The target is an RNA polymerase sigma-70 region 2 domain-containing protein from a Clostridiaceae bacterium.

Target sequence: MNEREGQLLKMARNGNVKAFEELTAPHQRIVYNYLLLNCADEYEACRLSQDVFVRVFEMLISDAVDGDLFTCIYRTADEVRRQKAGASRMIS

Starting nanobody, numbered sequentially along the chain: QVQLQESGGGLVQAGGSLRLSCAASGSIFMLNLVGWYRQAPGKQREFVAISNFERTVYAGSVKGRFTISRDNAKNTVYLQMNSLEPEDTAVYYCNVRRGSREYWGQGTQVTVSA

Structure prediction before any mutation:
Amino acid sequence: MNEREGQLLKMARNGNVKAFEELTAPHQRIVYNYLLLNCADEYEACRLSQDVFVRVFEMLISDAVDGDLFTCIYRTADEVRRQKAGASRMIS
Amino acid sequence: QVQLQESGGGLVQAGGSLRLSCAASGSIFMLNLVGWYRQAPGKQREFVAISNFERTVYAGSVKGRFTISRDNAKNTVYLQMNSLEPEDTAVYYCNVRRGSREYWGQGTQVTVSA
């Protein structure tokens, strides 16, 4: 993580959404494409990828990120994928 | 709390154009998923266009004719509708979503006459 990324992370931890968006921009397409492999269409992939980054942002501002932010992003993407796969088997 | 108000609907002849606007009472960030949905009489509400910070997705029936955009400085979402067809007749709803928080407008009627 370079000096600019460190500044963006500090700002994002304090709730700065634009800093978070800039910091995570290189990962956004990767997450979308990962989710698309497991979705019926781009509509679903678009919705799920947004859920990933919102969840990560909420964890970040709550000091709940366990370890490195980028690992958290991909771990969260996998959790969202698994929750989508399990939703048809879960009732209520 | 975000409140959404659509405008720009109306009656237009087939082949015409309309631009819908959706004014939000709160800030719209790139993390917000923004979209337009529509509901024709007797049909279920369907997505028309959605956009997040990475992707914009259109329903197949409107792709190439409709364009979603947003102006975060004005807290406004737009839908430019070109080459309108009678089957585009519906109430159009603006939607803004962040995680489990979702906000809908009251809707604006678009009627396309043959």

All structures and effects on binding were computed, not measured.

## Variant 1: L31→S

Following L31→S in CDR1, the complex was predicted to be less stable. The leucine had lain against the target's V17, F20 and F57, a hydrophobic patch. Serine kept the backbone hydrogen bonds to target E21 and Q50 but gave up that packing, which probably explains the loss. The starting design remained the template.

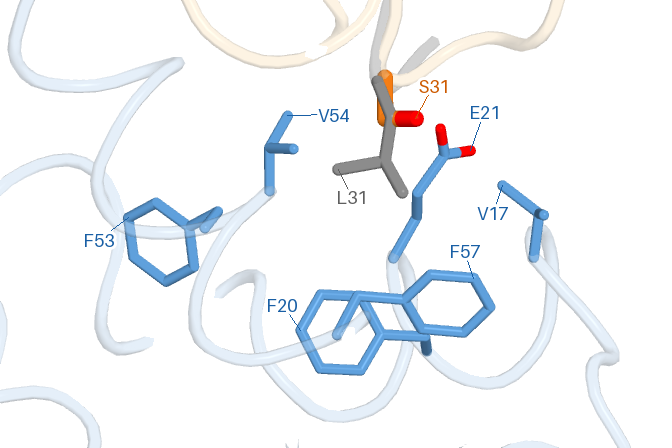
L31→S near target V17, F20 and F57, with the old side chain gray, the new one orange and target residues blue. Here and below, any dashes link polar atoms that lie close in one sampled model; the text follows the consensus of the predictions, so the two can differ.

## Variant 2: N32→Y

For predicted binding, N32→Y in CDR1 was beneficial. Tyrosine only grazed target Q50, as asparagine had, but the neighboring binder residue L31 gained contact with target V54. The benefit may therefore have been indirect, through the way the loop sat. This variant became the template.

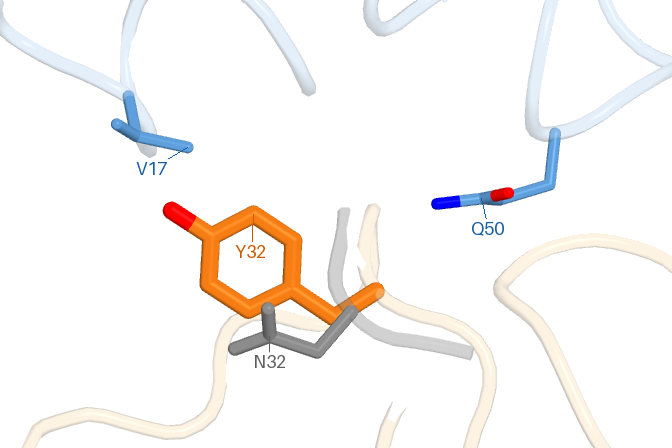
N32→Y with target V17 and Q50.

## Variant 3: E54→A

With E54→A in CDR2, the modelled interaction was essentially undisturbed. Glutamate had packed against target R29 and formed a salt bridge with it. Alanine instead touched target Q28 and made a backbone hydrogen bond to R29, so the charge pair seemed dispensable. The template kept E54.

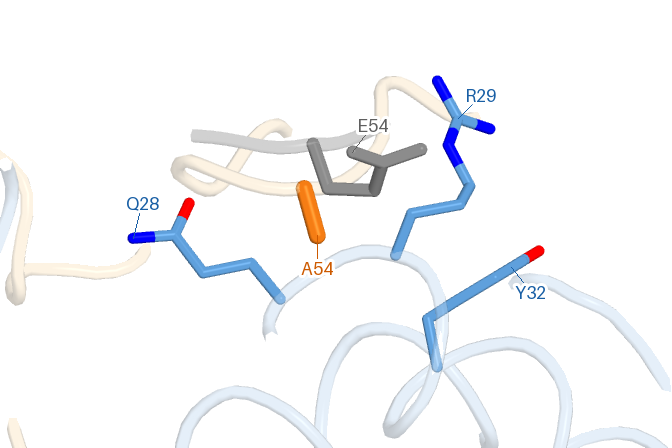
E54→A with target Q28, R29 and Y32.

## Variant 4: M30→F

Owing to M30→F in CDR1, the computed complex strengthened. Methionine had offered a backbone hydrogen bond to target E21, whereas phenylalanine lay against target V17, F20 and E21 and bonded through its backbone to Q50. Binder F53 and E54 also gained contacts, while L31 and Y37 lost some, so the benefit may have come from the resettled interface as much as from the ring. F30 was carried forward.

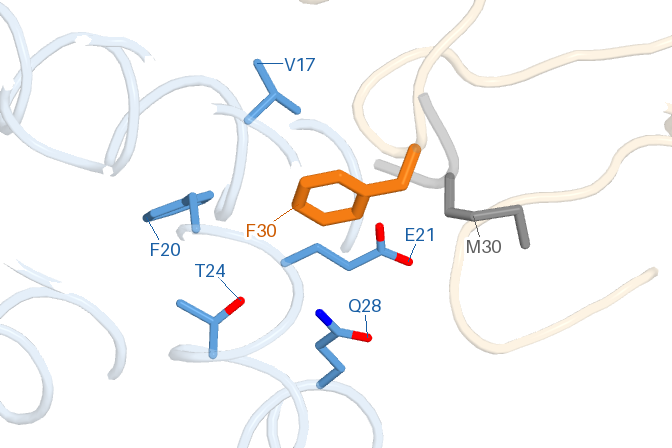
M30→F with target V17, F20 and E21.

## Variant 5: S100→E

The expected effect of S100→E in CDR3 was binding neither stronger nor weaker. Neither side chain made a lasting contact with the target, so the new charge presumably had nothing to act on. The template was unchanged.

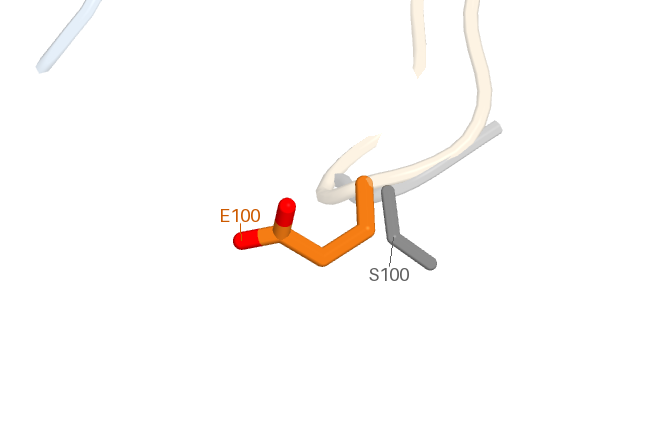
S100→E, with no target residue close enough to be drawn.

## Variant 6: F30→Y/L33→F

The F30→Y/L33→F variant, altered in CDR1, was predicted to be a greatly impaired binder. The pose shifted, and Y30 held none of phenylalanine's contacts. F33 lay against target Q50 and V54, where leucine had met R47 and Q50. Binder L31 and N52 lost hydrogen bonds, and new contacts, including a salt bridge from binder E102 to target R47, did not compensate. The added bulk may have unseated the loop, but neither substitution could be blamed alone, and neither was kept.

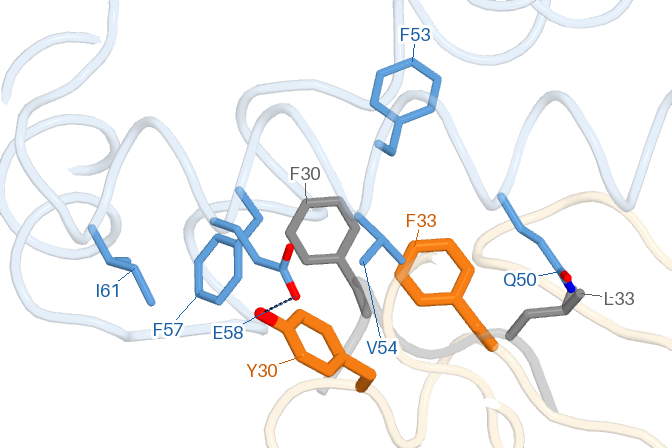
F30→Y/L33→F near target Q50, F53 and V54, with the old binder laid onto the new pose.

## Variant 7: R97→D

After R97→D in CDR3, the modelled complex was less stable. Arginine had formed a salt bridge with target D51 while resting against the like-charged target R47. Aspartate paired with R47 instead, but the D51 bridge went, as did binder F30's packing on target V17 and F20. Relieving the apparent repulsion seems to have cost more than it returned, and R97 stayed.

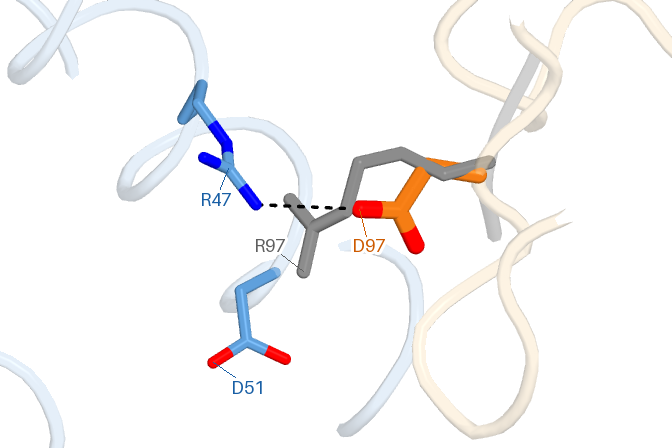
R97→D with target R47 and D51.

## Variant 8: L31→P/S51→A

As far as predicted binding went, L31→P/S51→A was detrimental. Proline kept the backbone hydrogen bond to target Q50 but lost leucine's packing on target V17, F20, F53, V54 and F57. In CDR2, alanine gave up only serine's faint touch on target C46. By analogy with L31→S, the uncovered hydrophobic patch was the likelier cause, though the substitutions were not separated. Both were dropped.

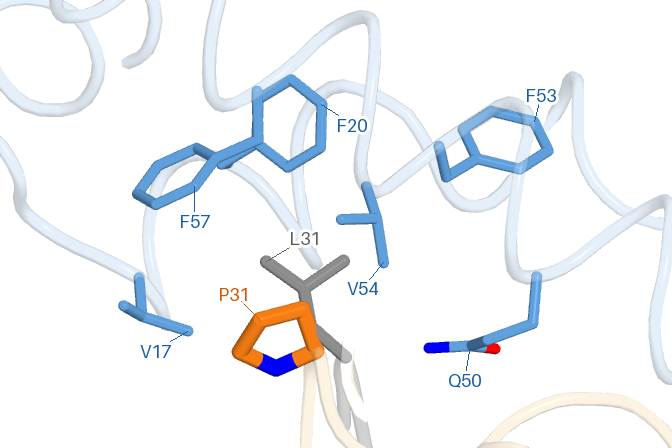
L31→P with target V17, F20, V54 and F57.

## Variant 9: L33→S

Due to L33→S in CDR1, the computed interaction was severely undermined. Leucine had rested against target R47 and Q50, and serine reached only Q50. Long polar side chains offer methylene groups for packing, and leucine probably fitted closely against these, although the contact change was modest for so large an effect. The template retained L33.

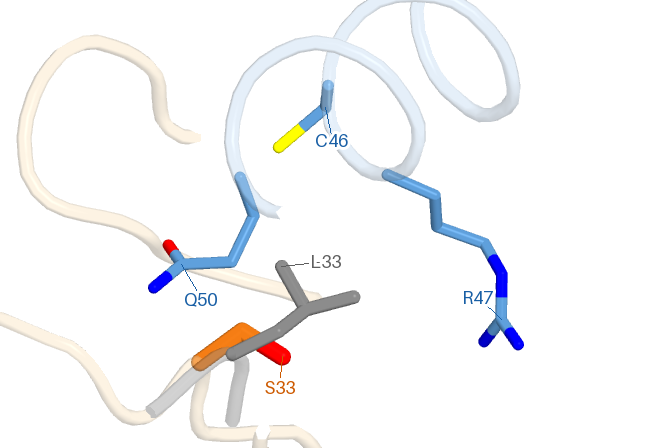
L33→S with target C46, R47 and Q50.

## Variant 10: L33→M/F53→L

With L33→M/F53→L, the predicted complex weakened greatly. Methionine still reached target R47 and Q50. In CDR2, L53 kept the ring's contacts with target Q28 and F53 but not those with S49 and Q50, and the adjacent binder residues N52 and E54 also lost contacts. A looser CDR2, a poorer shape at position 33, or both could have been responsible. The pair was discarded.

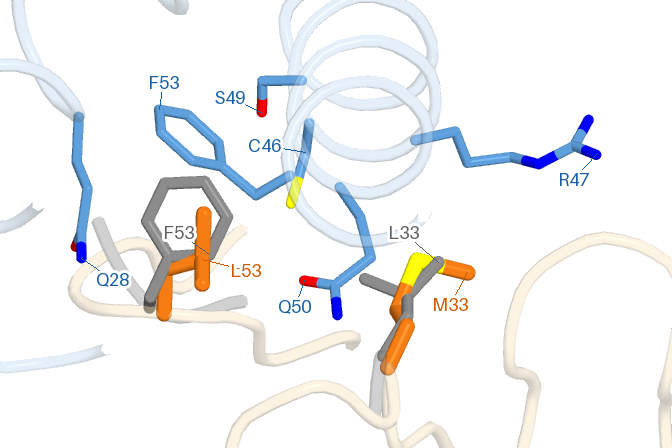
L33→M/F53→L with target Q28, R47, S49, Q50 and F53.

## Variant 11: F29→N/R55→I

The likely effect of F29→N/R55→I was stronger binding in the model. In CDR1, asparagine touched target V17 just as phenylalanine had. In CDR2, arginine had packed on target Y32 with its charge close to target R29; isoleucine removed that repulsion and lay against R29, Y32 and C46. Binder E54 traded its salt bridge to R29 for a backbone hydrogen bond. Position 55 offered the more obvious explanation, but neither substitution was tested alone. Both entered the template.

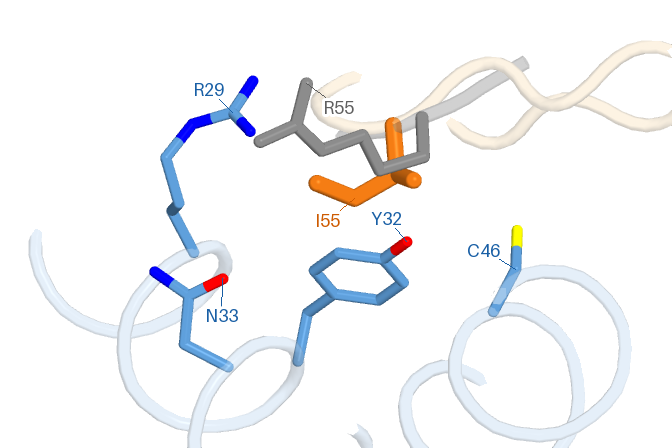
R55→I with target R29, Y32 and C46.

## Variant 12: F30→I/L31→W

The F30→I/L31→W variant came out as an impaired binder in the prediction. Isoleucine kept only target E21 from phenylalanine's broad footprint. Tryptophan covered target V17, F20 and F53 but missed V54 and F57, which leucine had reached, and binder R98 lost its salt bridge to target E58. CDR1 probably fitted the hydrophobic patch less well, though the contributions could not be separated. The template was unchanged.

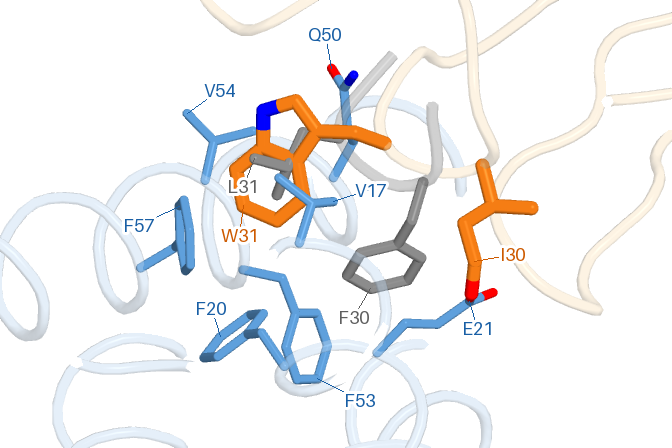
F30→I/L31→W with target V17, F20, V54 and F57.

## Variant 13: E54→D

Following E54→D, the complex was predicted to be about equally stable. The shorter acid kept the backbone hydrogen bond to target R29 and formed a salt bridge with it, while losing the packing on target Q28. As with alanine, that charge pair appeared to matter little. E54 stayed.

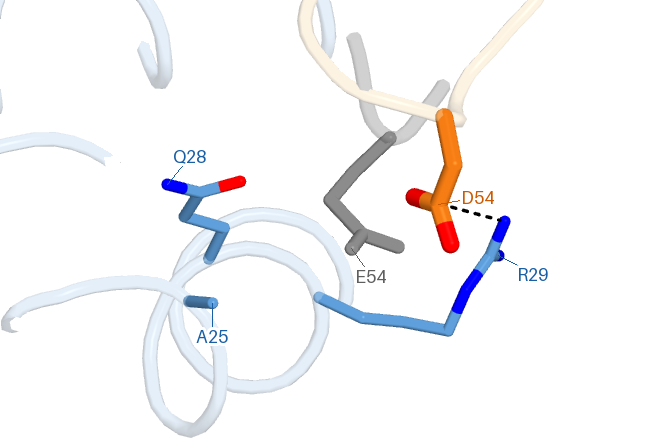
E54→D with target A25, Q28 and R29.

## Variant 14: L33→W

For computed binding, L33→W was highly detrimental. Tryptophan kept leucine's contacts with target R47 and Q50 and added Y43. However, the binder lost hydrogen bonds from F30 to target Q50 and from Y37 to target R47, along with the salt bridge from R98 to target E58. The ring was probably too large to fit without displacing its surroundings, and it was not kept.

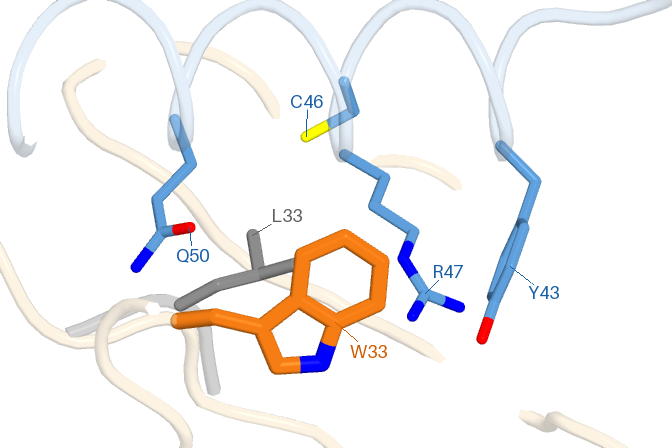
L33→W with target Y43, R47 and Q50.

## Variant 15: I50→Y

With I50→Y in CDR2, the predicted interaction was largely undisturbed. Tyrosine preserved the packing on target Y43 and C46, and added both packing and a hydrogen bond to R47. Binder Y37 lost its packing on Y43 and binder I55 its contact with C46, so gains and losses may have cancelled. The template kept I50.

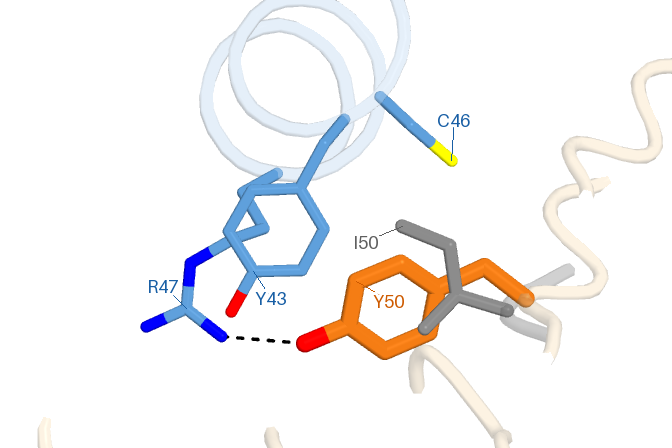
I50→Y with target Y43, C46 and R47.

## Variant 16: F30→D

After F30→D, the modelled complex held about as well as before. Aspartate gave up the ring's contacts with target V17, F20, Q28 and F53 and sat against the like-charged E21, but it formed a salt bridge with target K18. That pair, and another between binder K63 and target E42, may have offset the lost packing. F30 was retained.

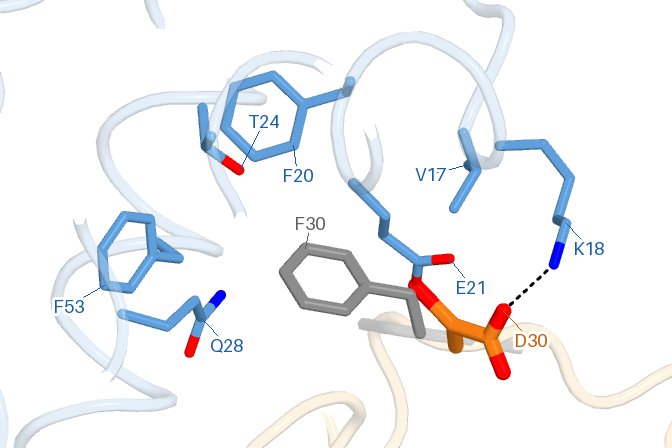
F30→D with target V17, K18, F20 and E21.

## Variant 17: F30→N

The expected effect of F30→N was binding neither appreciably stronger nor weaker. Asparagine lost most of the ring's packing but stayed against target E21, hydrogen-bonded to it and kept the backbone bond to target Q50. In this template, polar contacts could apparently stand in for the aromatic ones. The template was unchanged.

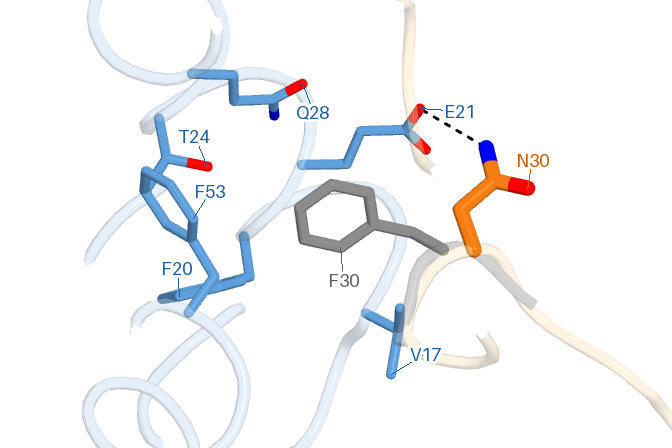
F30→N with target F20, E21 and Q28.

## What the target wants from a binder

The best design was variant 11, carrying F29→N/M30→F/N32→Y/R55→I. It was predicted to bind far better than the starting nanobody, with a confidently modelled interface.

Final sequence: QVQLQESGGGLVQAGGSLRLSCAASGSINFLYLVGWYRQAPGKQREFVAISNFEITVYAGSVKGRFTISRDNAKNTVYLQMNSLEPEDTAVYYCNVRRGSREYWGQGTQVTVSA

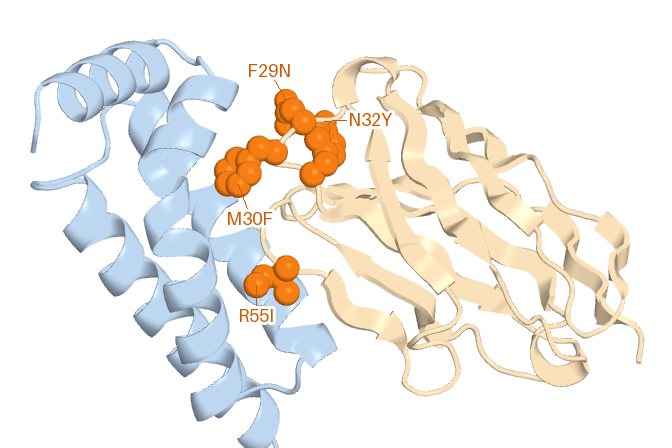
The whole final complex, with the target pale blue, the binder pale orange and side chains that differ from the start as orange spheres.

The predictions favored leucine at binder positions 31 and 33. L31 covered the target's hydrophobic patch of V17, F20, V54 and F57, while L33 fitted against target R47 and Q50. Every variant that replaced either fared worse, greatly so at position 33, although several carried a second substitution.

Nearby, tyrosine was preferred to asparagine at binder position 32. Phenylalanine improved on methionine at 30, though aspartate and asparagine later did about as well. In CDR2, the predictions supported an uncharged, hydrophobic residue at 55 beside target R29 and Y32, with the caveat that it arrived together with N29. Binder position 50 accepted isoleucine or tyrosine against target Y43 and C46, and positions 54 and 100 were indifferent to the changes tried. In CDR3, arginine at 97, paired with target D51, was favored over aspartate.

The changes to avoid, on these predictions, were shrinking or enlarging the CDR1 leucines, reversing the charge at 97, and adding a salt bridge or a larger ring at the expense of the surrounding fit.